# Redesigning a minibinder against a BrnT family toxin

The starting design is a 63-residue minibinder that lays a strand and a helix against its target, a BrnT family toxin from Micrococcales. All structures and binding outcomes here are computed predictions, not laboratory measurements.

Target sequence: MTAIEWDSRAAAHMWRRHGVTQTEAEEAIDDPEALLLTPDPASRSGKSDRYIGWSSTRAEVLVVIVVRHEGLLYGGNAWPANESHRKLYEGSRHDER

Starting binder: MSVEIIVSDDGKEVFRITAYPGPNGEGIRVEIEQIDPDKDLSFEELLRLAKLARELLKKELSQ

A model of the two together, with the target as the first chain:
Amino acid sequence: MTAIEWDSRAAAHMWRRHGVTQTEAEEAIDDPEALLLTPDPASRSGKSDRYIGWSSTRAEVLVVIVVRHEGLLYGGNAWPANESHRKLYEGSRHDER
Amino acid sequence: MSVEIIVSDDGKEVFRITAYPGPNGEGIRVEIEQIDPDKDLSFEELLRLAKLARELLKKELSQ
């Protein structure tokens, strides 16, 4: 299990905007087959990473943004993967689903 | 154990793709790291390299 800290404001925004819970995002981060993009391509600071992983609760692939700060990891956002991210995840895994 | 694929352009490292066992030794994770922010690879190239890194790790683990 990866130790991720969540600011309550980030978690609330993620839920309100995307309907994704902290638990669901953490499932994707903990996916043993998760794909990591470092840094997150959208990161202005270069201090965030993008996880692409499976959430069993949602039964779908999520994108999760994790911020690296002073040796700790903070959850920033999550949303359902688009087709491109899904294909990248599935293709890199040789997925049987 | 891990496998790295280093992509170079004009002698400079531009991407590093790493495959390694997932948490608790389960599955295989792939990490795609962009080293040179000014160089991009196409989606198809990244997909091919991720698959290759995973396959190479599987081979290493089988030996």

The binder's third strand pairs with a target strand, with V30, I32 and Q34 making backbone hydrogen bonds to target L36 and T38. Nearby, binder R29 bonds to the backbone of target I29 and D31. Along the binder's helix, F43, L47 and K51 rest against a target helix carrying S84, L88 and G91, while binder R54 forms a salt bridge with target E33.

Each variant is made from the best design so far, called the parent, and compared with it. Replacements are always in the binder.

## L47K/K58R

With L47K/K58R, the binder is predicted to bind much more tightly. Lysine 47 keeps the leucine's contacts with target L88 and G91 and adds a salt bridge to target E96, a plausible benefit of a hydrocarbon stem with a charged tip. Binder position 58, previously out of contact, now grazes target R93. Neither replacement is tested alone, and both carry forward in the new parent.

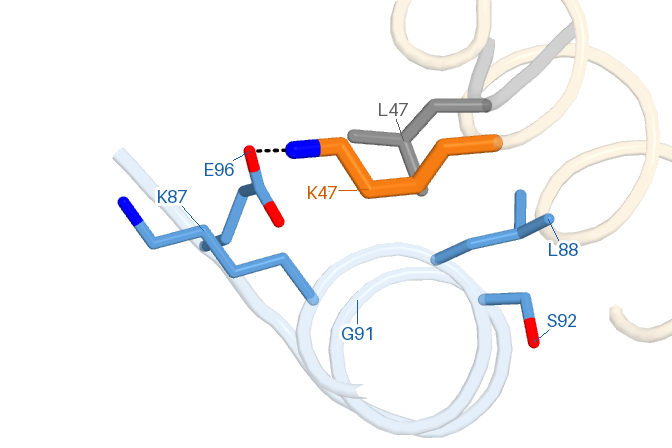
L47K, with the old side chain in gray, the new one in orange, and target L88, G91 and E96 among the residues in blue. The close-ups each come from a single predicted structure, whose polar contacts are dashed; only those that persist from model to model count as bonds in the text.

## E31N/R54M

The E31N/R54M variant comes out far behind in the prediction. Binder N31 still hydrogen-bonds to target T38 but loses contact with target L36. Methionine 54 lies against target S92 and R93, yet cannot reproduce arginine's hydrogen bonds or its salt bridge to target E33. That loss is a likely cause, though the strand replacement may contribute.

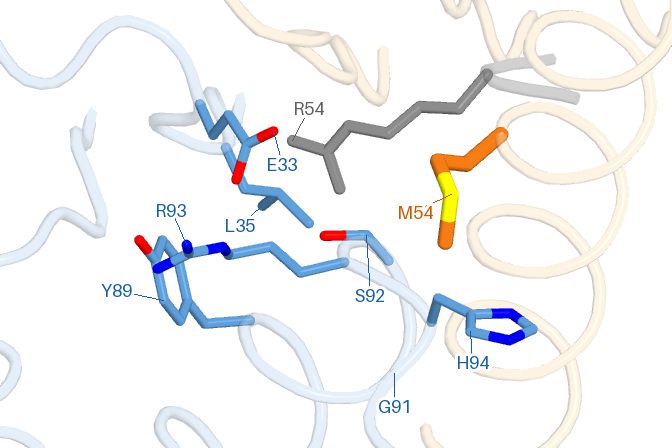
R54M beside target E33, S92 and R93.

## R29S/K51R/E55K

Combining R29S, K51R and E55K is expected to reduce affinity sharply. Serine 29 bonds to the backbone of target P32, giving up arginine's bonds to target I29 and D31. Binder position 51 trades a salt bridge with target D95 for one with target E96, and position 55 stays out of contact. The lost reach at 29 looks the likeliest cost.

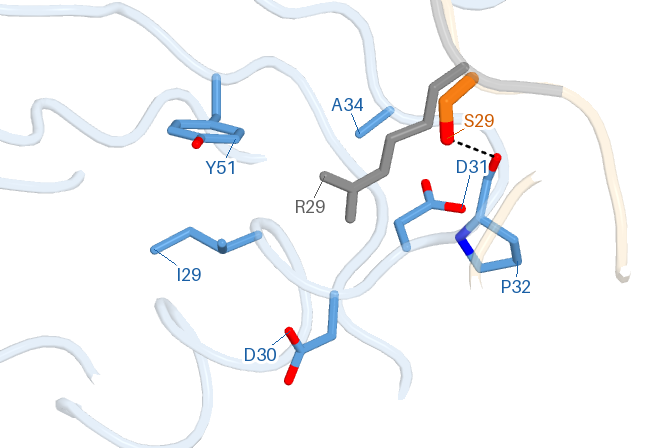
R29S with target I29, D30, D31 and P32.

## G27F/A50T/R54Q

G27F/A50T/R54Q underperforms by a wide margin in silico. The variant cannot be placed reliably on the target, so its contacts are unknown. In the parent, binder G27 just brushes target P32 and E33, and binder A50 skims target L35 and S92. Larger residues might crowd those spots, and glutamine 54 lacks the charge that pairs with target E33.

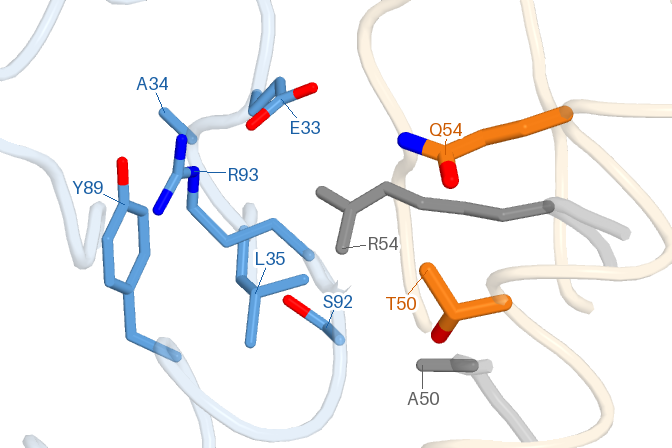
R54Q and A50T with target E33, L35 and S92.

## V14A/R29S/L46M

The replacements V14A/R29S/L46M are predicted to impair binding. Binder position 14 stays off the interface, while methionine 46 turns a faint contact with target L88 into fuller contact with target L37 and L88. Serine 29 again loses the bonds to target I29 and D31, and binder R54 loses its salt bridge. The added nonpolar contact apparently does not compensate.

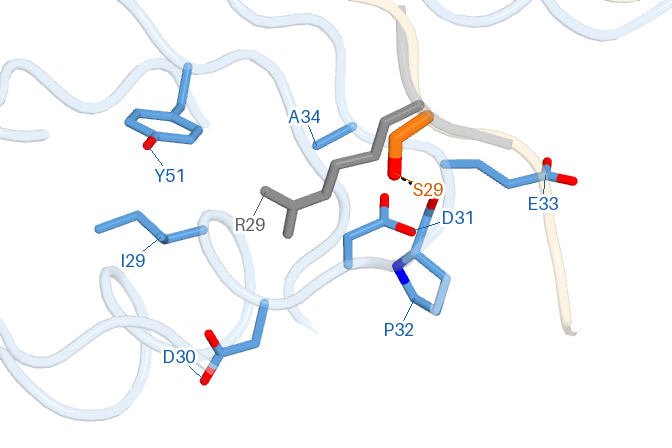
R29S near target I29, D31, P32 and E33.

## I28Y/K47A/R54Y

A binder carrying I28Y/K47A/R54Y is predicted to bind far more weakly. No dependable bound arrangement emerges, leaving only the parent's contacts to reason from. There, binder I28 bonds through its backbone to target E33, and binder K47 and R54 pair with target E96 and E33, respectively. Removing both positive charges probably suits these acidic partners poorly.

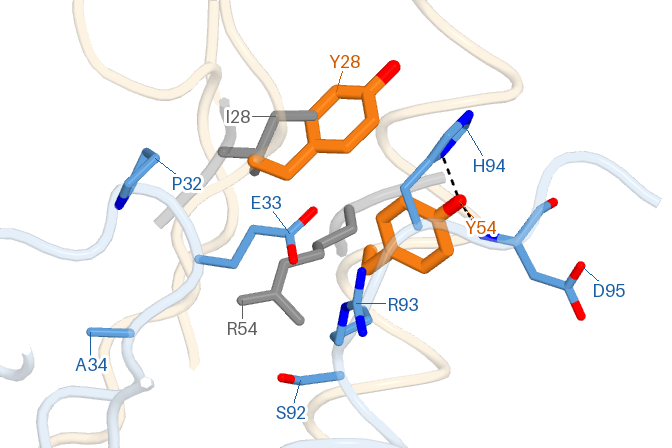
R54Y and I28Y with target P32, E33, S92 and R93.

## E26K/R29E/K47M

E26K/R29E/K47M falls far behind the parent in the prediction. Its position on the target is also uncertain. Glutamate 29 cannot donate the hydrogen bonds that arginine offers the target backbone, and methionine 47 cannot form a salt bridge with target E96. Binder position 26, next to target P32 in the parent, reverses its charge too. Any of these could matter.

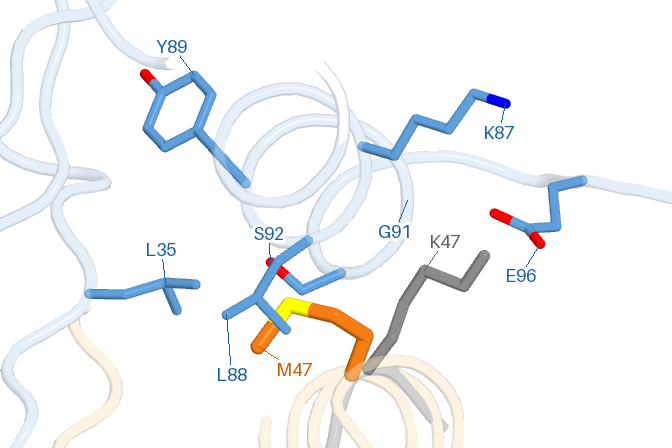
K47M, with the variant laid onto the parent's pose, near target L88, G91 and E96.

## E26K/E55K

The pair E26K/E55K leaves predicted binding about the same. Binder position 26 loosens its contact with target P32, and position 55 gains a marginal one with target E96. Both seem peripheral enough to tolerate charge reversal, although opposing effects could cancel. The parent stays as it is.

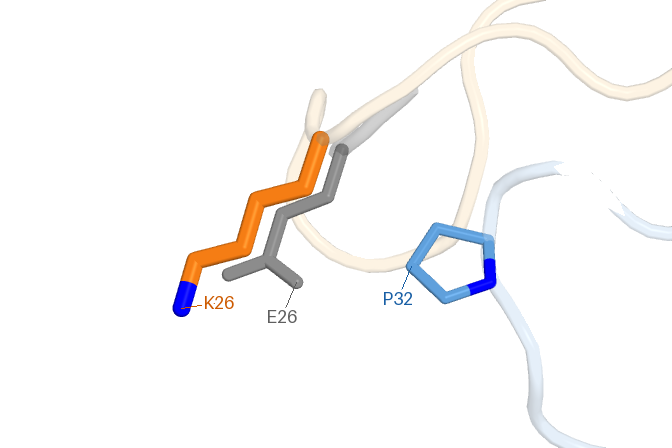
E26K beside target P32.

## I28N/R29L/R54W

I28N/R29L/R54W is expected to reduce affinity greatly. There is no trustworthy complex from which to read new contacts. Leucine 29 has no side-chain donors for the backbone of target I29 and D31, and tryptophan 54 has no charge for target E33. Losing both arginines is a plausible explanation, though asparagine 28 might also unsettle the binder's strand.

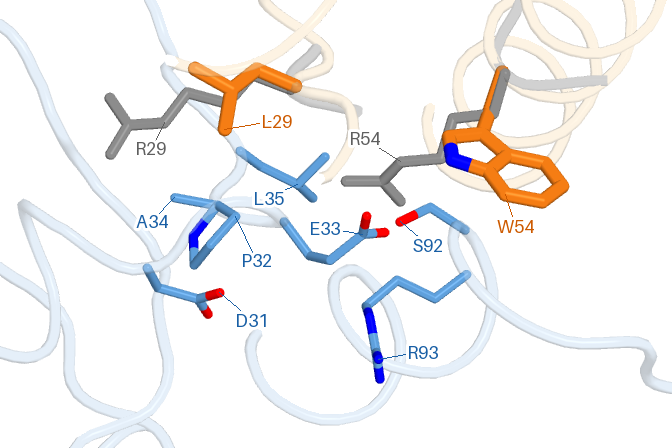
R54W and R29L, with the variant overlaid on the parent's pose, near target D31, E33 and S92.

## D10N/F43D/K47M

With D10N/F43D/K47M, the design is predicted to bind more weakly. Binder position 10 is out of contact before and after. Aspartate 43 exchanges the ring's contacts with target S84, H85 and L88 for a hydrogen bond to target S84. Methionine 47 keeps target G91 but loses target L88 and E96. Both helix positions thus leave the same leucine, which suggests that covering it is useful.

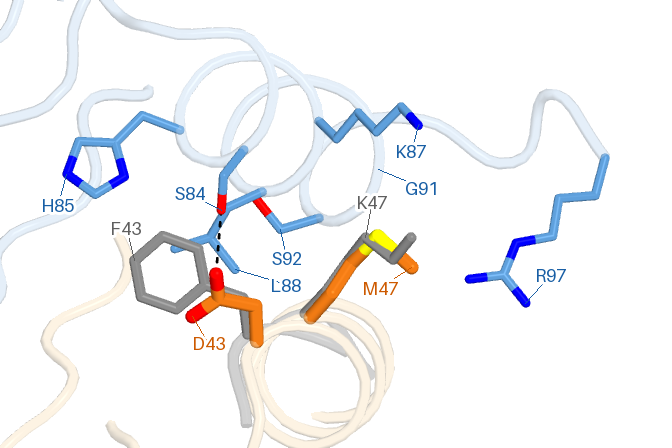
K47M and F43D with target S84, H85, L88 and G91.

## D9V/K51R/E55K

D9V/K51R/E55K is predicted to improve binding and becomes the parent. Arginine 51 keeps lysine's contact with target S92 and lies against target H94, in place of the salt bridge to target D95. Binder positions 9 and 55 make no lasting contact. K51R/E55K also appeared in a variant that fell far behind, which casts more suspicion on the R29S there, although D9V could be helping here.

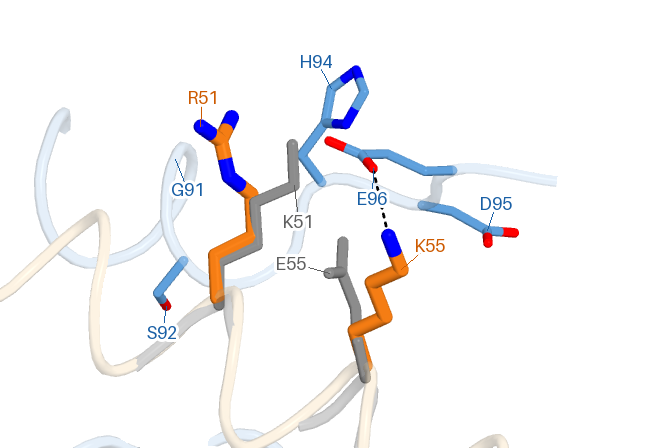
K51R and E55K near target S92, H94 and D95.

## F43A/R51K

The F43A/R51K variant underperforms in silico. Alanine 43 hardly reaches target S84 and L88, and loses target H85. Going back to lysine at 51 drops the contact with target H94 and puts a positive charge close to target R97. Both the smaller contact surface and charge repulsion may play a part.

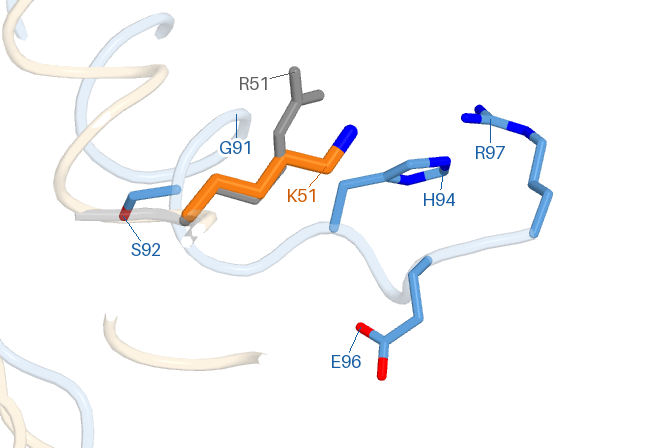
R51K with target S92, H94 and R97.

## E26K/F43P

Together, E26K and F43P are predicted to impair binding severely. Binder position 26 only skims target P32 either way. Proline 43 keeps mere traces of phenylalanine's contacts with target S84 and L88, and may also distort the binder's helix. Since E26K was tolerated alongside E55K, proline is the likelier cause.

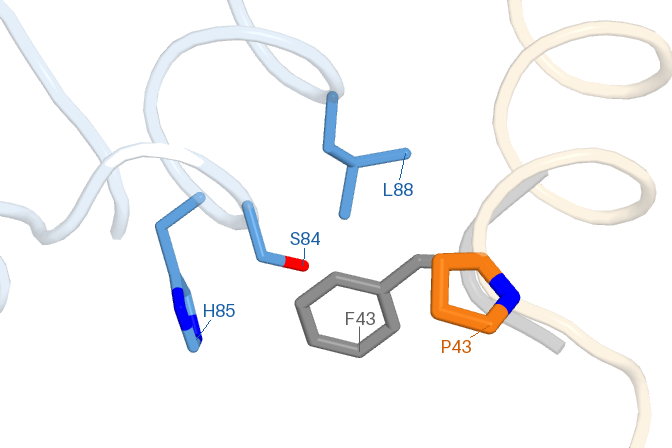
F43P facing target S84, H85 and L88.

## K47Y/R51L

K47Y/R51L comes out a long way behind in the prediction. Tyrosine 47 touches target L88 and G91, as lysine does in this parent. Leucine 51 leaves target S92 and H94 for glancing contacts with target G91 and D95, and hydrogen bonds from binder V30, E31 and R54 disappear. Long, positive side chains may better suit a region bordered by target D95 and E96.

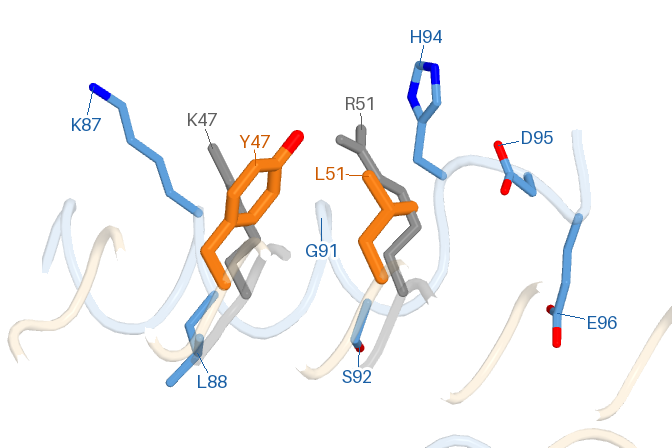
K47Y and R51L with target L88, G91, S92 and H94.

## Q34L/R54H/R58S

The Q34L/R54H/R58S design is predicted to bind much more weakly. Leucine 34 preserves the backbone bond to target T38 and adds contact with target P41, while serine 58 loses arginine's faint contacts. Histidine 54 hydrogen-bonds to target E33 but makes no salt bridge. Being shorter and mostly uncharged, it is probably a poor substitute for arginine.

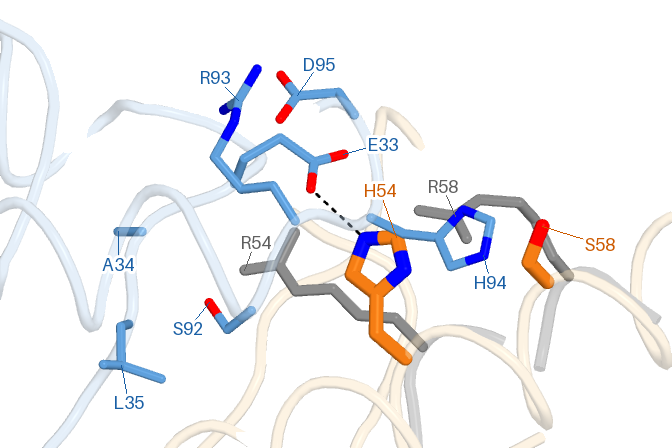
R54H and R58S near target E33, S92, R93 and D95.

## G22T/R48E

G22T/R48E is expected to enhance affinity, and both replacements are kept. Threonine 22 settles against target P32, which glycine only brushed, while position 48 remains off the interface. Binder R29 gains a bond to the backbone of target D30, and binder R54 one to that of target S92, though binder E31 loses target T38. Better coverage of the proline may explain the gain, but an indirect effect of R48E is also possible.

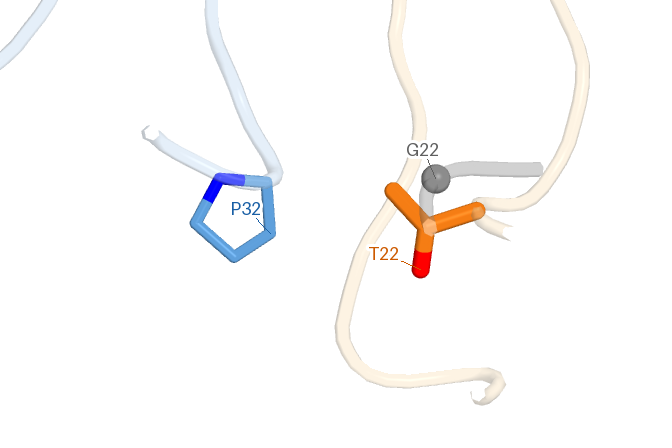
G22T next to target P32.

## The final design

The best design overall is this last variant, which carries D9V/G22T/L47K/R48E/K51R/E55K/K58R. It is predicted to bind much more tightly than the starting design, and its interface is modelled with confidence.

Final binder: MSVEIIVSVDGKEVFRITAYPTPNGEGIRVEIEQIDPDKDLSFEELKELARLARKLLRKELSQ

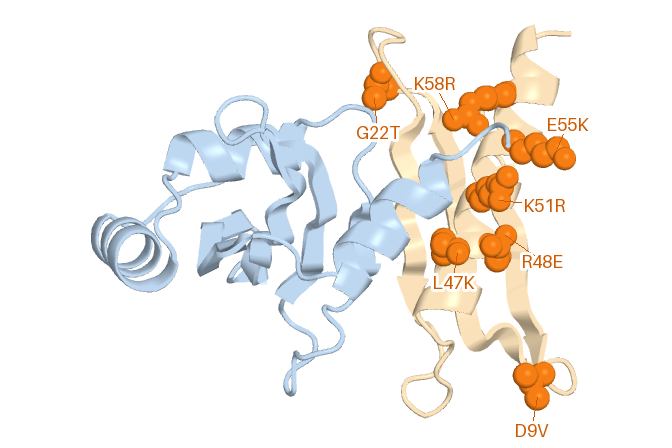
The whole final complex, with the target in pale blue, the binder in pale orange and the side chains that differ from the start as orange spheres.

## What this target wants from a binder

The predictions favor a paired strand with a helix alongside it. Binder V30, I32 and Q34 bond backbone to backbone with target A34, L36 and T38, while the nonpolar side chains at 30 and 32 meet target L35 and L37. Because replacements always came in groups, preferences at single positions are inferences.

Arginine is favored at binder positions 29 and 54. The first reaches the backbone of target I29 to D31, and the second joins target E33 and S92. Every variant replacing either comes out behind in the prediction.

Along the binder's helix, the predictions favor a large nonpolar ring at 43 against target S84, H85 and L88. They also favor long, positive side chains further on: lysine at 47 over target L88 and G91, and arginine at 51 against target S92 and H94. At the edge, threonine at binder position 22 appears to suit target P32, while 26 and 55 seem tolerant of charge reversal.

The changes to avoid, on these predictions, are removing either arginine at 29 or 54, putting a small, acidic or proline residue at 43, and exchanging the positive pair at 47 and 51 for uncharged side chains.